Client: My target is a TRAM domain-containing protein from Verrucomicrobiota: MSPDTKVSLTIEDIAFGGEGVARLNGFVVFVPFVLPDEVVEAEITEVKKKFARARLLRVLRASPDRVAPECRYFGDCGGCQYQHVGYAAQLRIKHKQITDLFQRIGGFAGSAIEPVVPCLQQYGYRNRIMVRSQWDKFKKGLNIGFIRHDNRLVLDIEECKIAGPALNEQINRVRAEPPAKGGLKVALRVAP

My starting nanobody is: QVQLVESGGSLVQPGGSLRLSCAASGRTSSIKATGWFRQAPGKEREFVAAIIFIVDYPNYADSAKGRFTLSRDNTKNTVYLQMNSLKPDDTAVYYCAAIEYLSSELREENYDYWGQGTQVTVSS

In silico complex, binder last:
């Protein structure tokens, strides 16, 4: 890992799917876990013909909309994109994304799109998840959890904050009696 | 810690071509981008072109697009500016500059090292 890949980026927008968008001399760079108008230090991890991806190293100038995430796995887990963002800002980001999509595809004026309706429950809202098993040769054991945001490795988790109590109970049962091997997917759901 | 030396400037007729070189020495592994600026008599120094090494992405001022091409030779720590279809308005001192710390904007004041310049004269 080379320190020569570090860059300072000003975040211009949030792309569909939750990644921040910055430009480096006009070249698009995607950075997860950031907010518009933030200045961040990031490390370039992947370079494609038309864009690059970067890993967030630290926030140099934070947005007032930034909040501390509740989940201790945030930043590593691939299942959440917005826990660093205050809820009101999340709604504004989603509204803008939907407005931009309709303008790009359908030509609607932005004022024709009504505001996003808030959800009363900001955590515990999922009734379906997919946990995976993966052998970790360094700890000589199975990881049970979710794919990390930055690679294909499975992050070992004890709970998921966006899953309700019933799903977390099922996670605990899978961990107590794990699959015989890595590489398996286990779909968990709570009936409606 | 980094020295930049431009070369290749000369007198040329309109429509002609020149290739400028910017050779870097010293702690060259720390350089993340190289740019070219120019200053005509009585004018402010202006951006011409820059290339960011990690993404291999050149960007050009409007006045340079289509006529000038950046390239580099990593084995010689040298960046080249190929200038074609030269016009009298291209007459200027051309400066090479380098950046050690990248940011979203590569403004003139963010360049850490500057060469002494090379004179390009396009006869009218």
């Amino acid at each position: 890992m080379s320190p020569d890949t570090k860059v300072s980026l000003t975040i211009e927008d949030i792309a569909f799917g939750g990644e921040g968008v910055a430009r480096l001399n006009g070249f698009v760079v995607f950075v997860p876990f950031v907010l518009p108008d933030e200045v961040v230090e990031a490390e370039i991890t992947e370079v494609k013909k038309k864009f690059a991806r970067a890993r967030l190293l630290r926030v140099l100038r934070a947005s007032p909309d930034r909040v501390a995430p509740e989940c201790r796995y945030f930043g590593d887990c691939g299942g959440c994109q917005y826990q660093h963002v205050g809820y009101a800002a999340q709604l504004r980001i989603k509204h803008k994304q939907i407005t931009d999509l309709f303008q790009r595809i359908g030509g609607f004026a932005g004022s024709a799109i009504e505001p996003v309706v808030p959800c009363l429950q900001q955590y515990g809202y999922r009734n379906r998840i997919m946990v995976r098993s993966q052998w970790d040769k360094f700890k000589k054991g199975l990881n049970i959890g979710f794919i990390r945001h930055d690679n294909r490795l499975v992050l070992d988790i004890e709970e998921c904050k966006i899953a309700g109590p019933a799903l977390n109970e099922q996670i605990n049962r899978v961990r107590a009696e794990p699959p015989a091997k890595g590489g398996l997917k286990v779909a968990l759901r709570v009936a409606p | 810690q980094v020295q930049l030396v431009e070369s290749g400037g000369s007198l040329v007729q309109p429509g002609g071509s020149l290739r400028l070189s910017c050779a870097a020495s010293g702690r060259t592994s720390s350089i993340k981008a190289t740019g070219w600026f120019r200053q005509a008599p009585g004018k402010e120094r202006e951006f011409v072109a820059a290339i960011i090494f990690i993404v291999d992405y050149p960007n050009y001022a409007d006045s340079a697009k289509g006529r000038f091409t950046l390239s580099r030779d990593n084995t010689k720590n040298t960046v080249y500016l190929q200038m074609n279809s030269l016009k009298p308005d291209d007459t200027a001192v051309y400066y090479c500059a380098a950046i050690e710390y990248l940011s979203s904007e590569l403004r003139e004041e963010n360049y850490d090292y500057w060469g002494q310049g090379t004179q390009v004269t396009v006869s009218s």

How does it sit?

Consultant: The structures and binding changes here are computed predictions, not observations. Numbering is sequential along each chain, and residues are the binder's unless I label them target.

In CDR3, L102 and S104 pair backbone to backbone with target strand residue S8. In CDR2, I52, I54, V55 and Y57 cover a hydrophobic patch of target L24, F27, I44 and V47, while N59 hydrogen-bonds to target loop residue N25. Each design builds on the best so far, the reference.

Client: Y101 grazes target S8 and E41; S104 bonds to the backbone of target S8, T10, R23 and N25. True or false: Y101R with S104T weakens binding.

Consultant: True, it is predicted to weaken, and no reliable pose emerges. Threonine's extra methyl may crowd those backbone bonds, though arginine could equally be responsible.

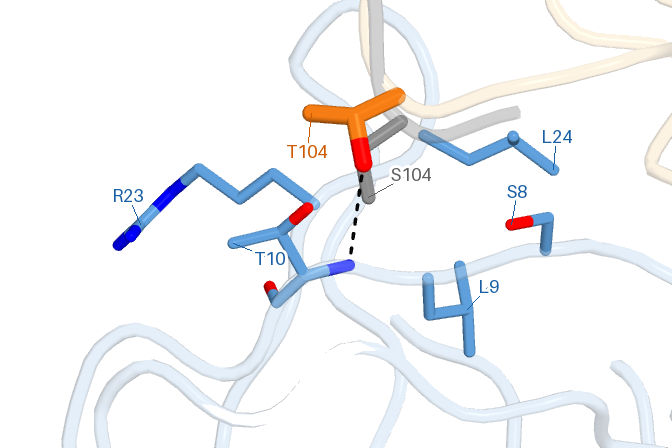
S104T beside target S8, T10 and R23, with the old side chain gray, the new orange and the target blue. Dashes in these pictures mark polar contacts in a single prediction; the discussion ignores those that don't recur across predictions.

Client: K32 in CDR1 forms a salt bridge with target D4; R107 has no steady contact. Would K32N with R107G hurt the grip?

Consultant: No, predicted binding holds steady, and the reference stays. N32 only brushes target T5, while S104 gains packing against target L9 and T10. The salt bridge seems dispensable.

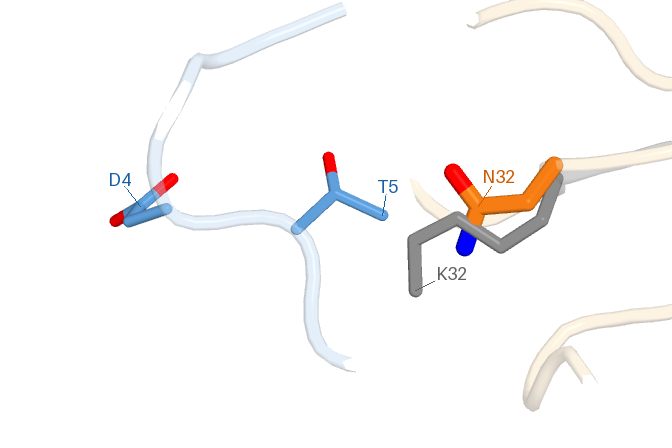
K32N near target D4 and T5.

Client: I54 rests on target I44, and L102 on target V7 and L24. Does I54W with L102V push affinity up or down?

Consultant: Far down, by prediction, with no dependable pose. Tryptophan may be too bulky, or valine too short to cover leucine's patch.

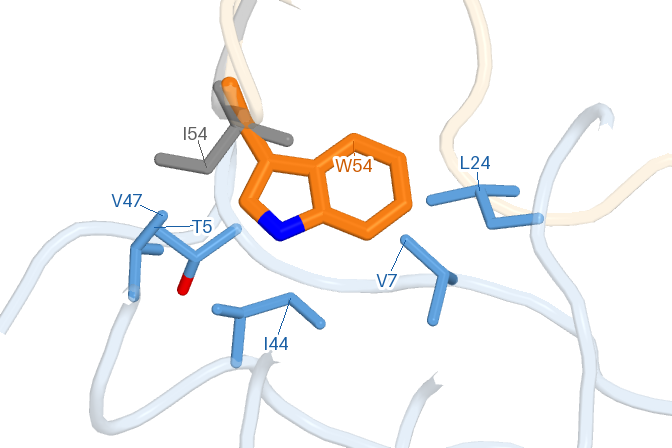
I54W laid onto the reference pose, near target T5, I44 and V47.

Client: S103 skims target S8 and L24, beside the backbone-bonding S104. Is S103P with S104R an improvement or a regression?

Consultant: A large predicted regression, with no trustworthy placement. Proline could distort the strand pairing, or arginine may not fit where serine does.

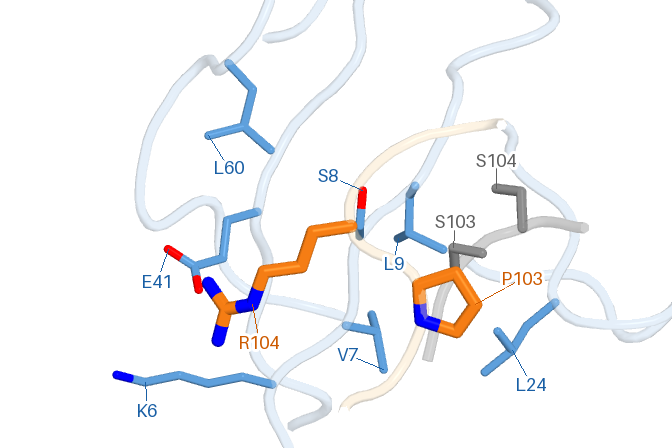
S103P and S104R laid onto the reference pose, near target S8, L9 and L24.

Client: I52 lies against target L24 and N25. Would I52L, with S103A at that lightly touching position, leave binding any different?

Consultant: No, essentially no different in the model, so neither is kept. Both hold their predecessors' contacts. Y101 gains packing on target K6 and V7 and a hydrogen bond to target E41, while K32 loses its packing on target D4.

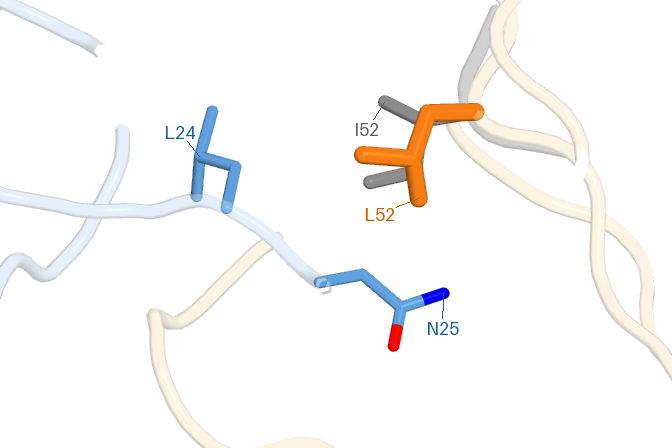
I52L beside target L24 and N25.

Client: I54 meets target I44, and Y101 just reaches target S8 and E41. True or false: I54P with Y101Q makes a weaker binder.

Consultant: True, much weaker as computed, and its position is uncertain. Proline might bend CDR2, or the missing aromatic ring might matter.

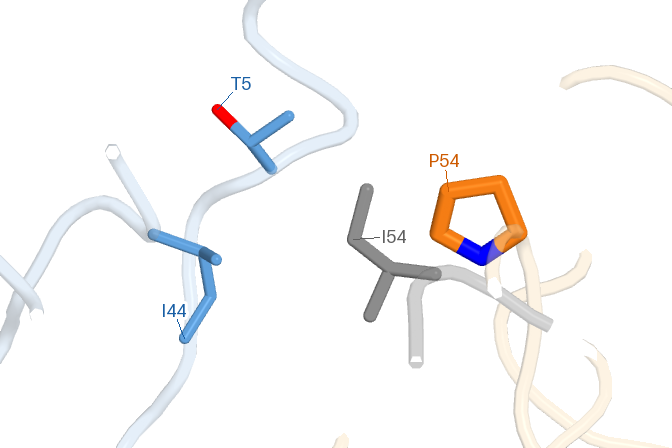
I54P laid onto the reference pose, near target T5 and I44.

Client: Would I52Y, at the contact with target L24 and N25, hurt the grip together with Y101F, near target S8 and E41?

Consultant: Yes, it is expected to weaken binding. Without a clear pose, I can only suggest crowding at 52 or loss of the hydroxyl at 101.

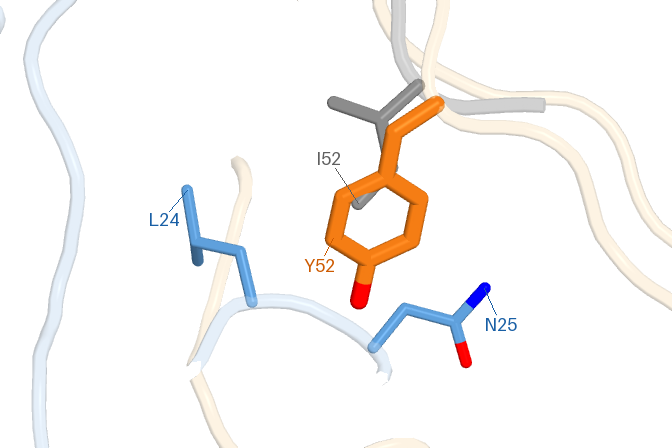
I52Y beside target L24 and N25.

Client: I'd welcome your opinion on whether S103T, where serine skims target S8 and L24, pushes affinity up or down.

Consultant: Up, the prediction says, making this the reference. T103 adds a glancing contact with target N25, Y101 bonds to target E41, and K32 loses its packing on target D4. Those last two shifts also accompany I52L with S103A, without benefit, so contacts explain little. Branched threonine may favor an extended backbone.

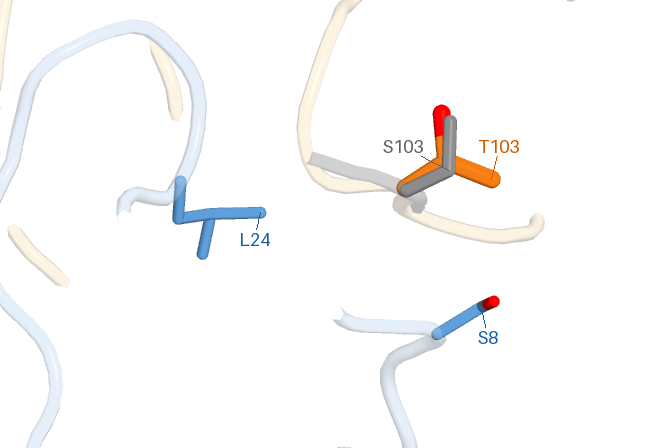
S103T beside target S8 and L24.

Client: I52 sits against target L24 and N25, and N59 bonds to the backbone of target N25. Is I52F with N59Y an improvement or a regression?

Consultant: A steep computed regression, with no credible pose. Both designs with a ring at 52 fare poorly, suggesting limited room, though losing N59's bond could also explain this one.

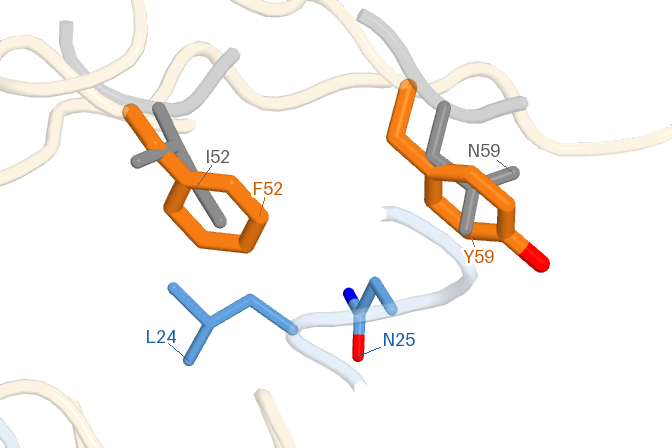
I52F and N59Y beside target L24 and N25.

Client: Y57 leans on target G26 and F27, and S104 holds the target's backbone. Would Y57H with S104D leave binding any different?

Consultant: Yes, predicted binding is far weaker, and the placement is unresolved. Aspartate may put a negative charge near backbone carbonyls, while histidine offers target F27 less hydrophobic surface.

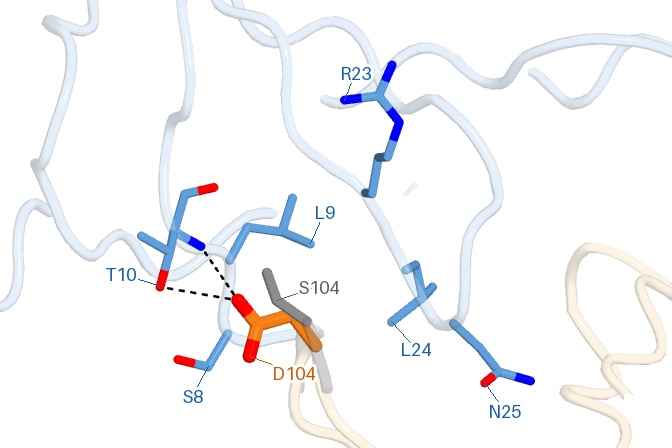
S104D beside target S8, T10, R23 and N25.

Client: N59 bonds to target N25, and L102 covers target V7 and L24. True or false: N59D with L102F weakens binding.

Consultant: True, the modelled loss is large, with no reliable pose. Aspartate's side chain cannot donate a hydrogen bond as asparagine's does, and phenylalanine might pry the paired strands apart.

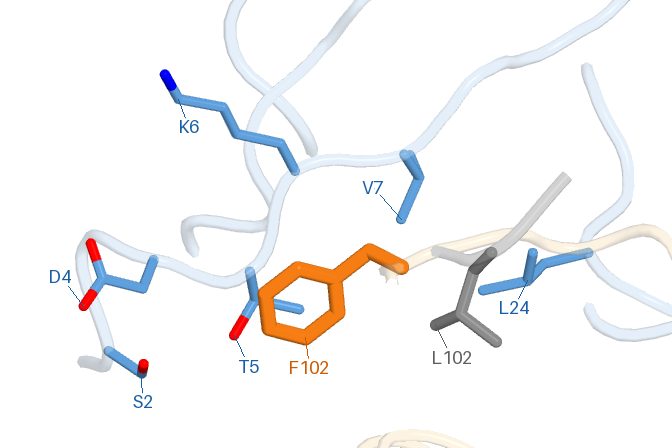
L102F laid onto the reference pose, near target K6, V7 and L24.

Client: A50 brushes target N25, and I54 now contacts target T5 and I44. Would A50I with I54V hurt the grip?

Consultant: No, it is predicted to improve it, and both enter the reference. Each keeps the same partners, while Y57 loses its packing on target G26, so the contacts don't explain the gain. Redistributing hydrophobic bulk may help CDR2 settle.

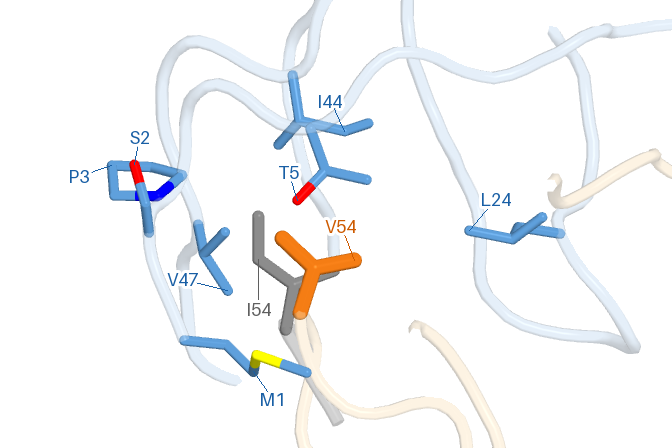
I54V among target P3, T5, I44 and V47.

Client: Neither P58 nor L106 steadily touches the target in this reference. Does P58A with L106M move affinity up or down?

Consultant: Up, as modelled, and this becomes the reference. M106 reaches target L24, Y101 gains packing on target V7, and I52 loses it on target N25. Flexible methionine plausibly extends the hydrophobic cover, but removing proline could contribute too.

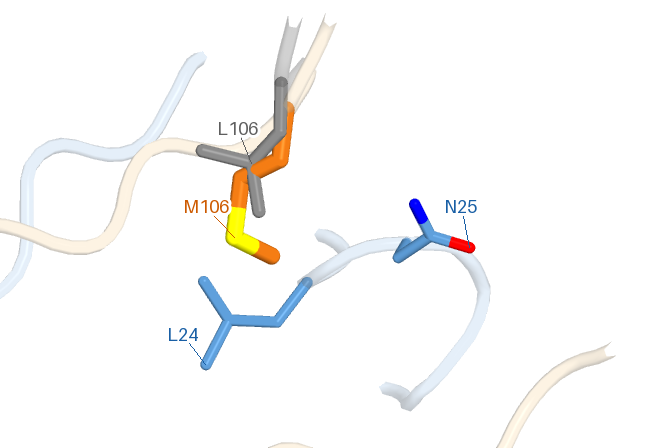
L106M beside target L24 and N25.

Client: R107 still has no lasting contact. Is R107P an improvement or a regression?

Consultant: Neither; predicted binding is on par, so arginine stays. Proline makes no steady contact either, which probably explains the tolerance.

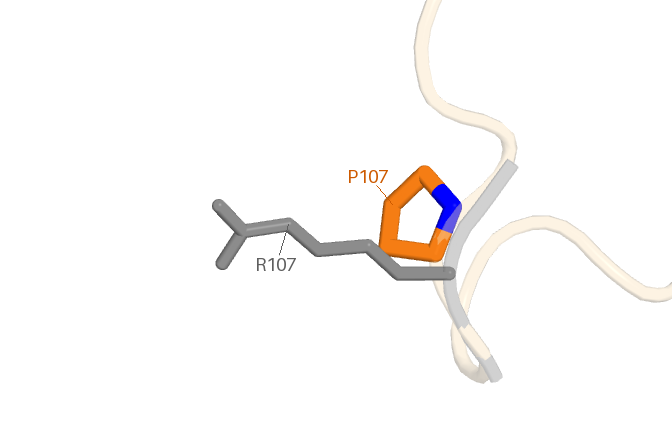
R107P, with no target residue close enough to draw.

Client: E100 also lacks a steady partner. Would E100R leave binding any different?

Consultant: No, essentially no change is expected, and the reference stands. R100 finds no partner, so charge here seems unimportant. Y101 loses its packing on target K6 and V7 without evident cost.

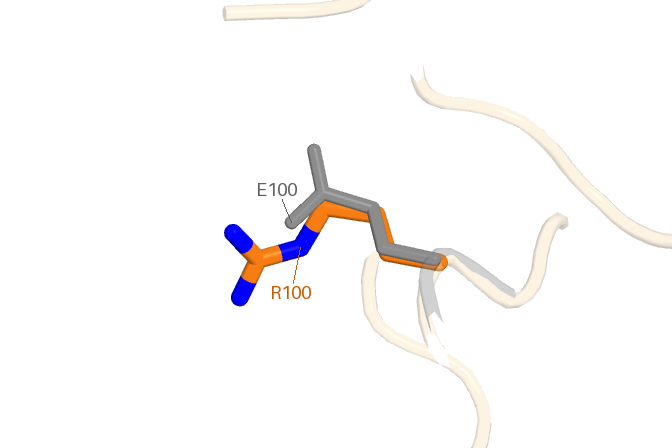
E100R, with no target residue near enough to show.

Client: In the reference, Y101 lies along target K6, V7 and S8 and bonds to target E41. True or false: Y101I makes a weaker binder.

Consultant: True, far weaker by prediction, with no convincing pose. This substitution stands alone, so the loss traces to position 101. Isoleucine lacks both the flat ring and the hydroxyl, and either could matter.

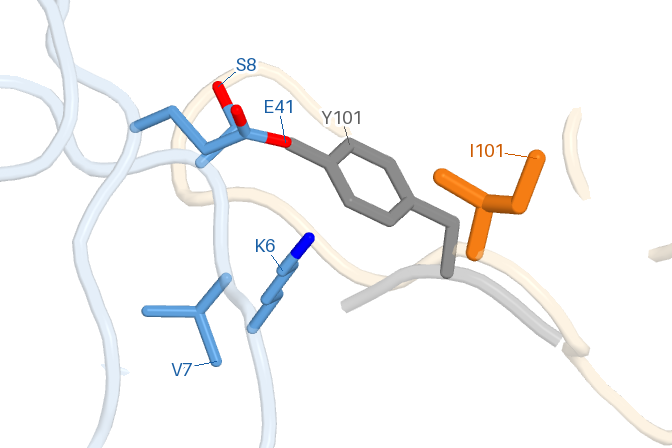
Y101I laid onto the reference pose, near target K6, V7, S8 and E41.

Client: Which design comes out best?

Consultant: The one carrying A50I, I54V, P58A, S103T and L106M: QVQLVESGGSLVQPGGSLRLSCAASGRTSSIKATGWFRQAPGKEREFVAIIIFVVDYANYADSAKGRFTLSRDNTKNTVYLQMNSLKPDDTAVYYCAAIEYLTSEMREENYDYWGQGTQVTVSS

It is predicted to bind far better than the start, with moderate confidence in its interface.

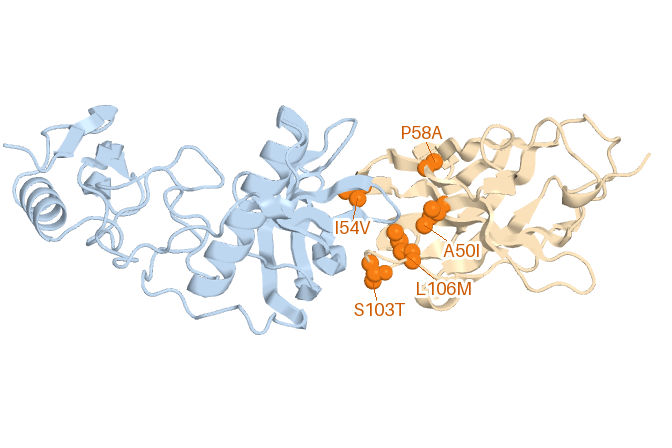
The final complex, with the target pale blue, the binder pale orange and the substituted side chains as orange spheres.

Client: What does this target want from a binder?

Consultant: The predictions favor a CDR3 that pairs with the target's strand at S8. That means leucine at 102 over target V7 and L24, threonine at 103, and a small serine at 104 against the target's backbone. They also favor tyrosine at 101, reaching target E41.

Around that core, they favor moderately sized hydrophobic side chains: I52 and M106 on target L24, V54 on target P3, T5 and I44, and V55 on target F27 and V47. Y57 adds a ring against target F27, and N59 an amide for target N25. The gains with I50, V54, A58 and M106 come in pairs, so none earns sole credit.

Positions 32, 100 and 107 look tolerant. The predictions argue against replacing Y101 and, less certainly because the substitutions come paired, against rings at 52, 54 or 102, proline at 54 or 103, replacing N59, and anything larger or charged at 104.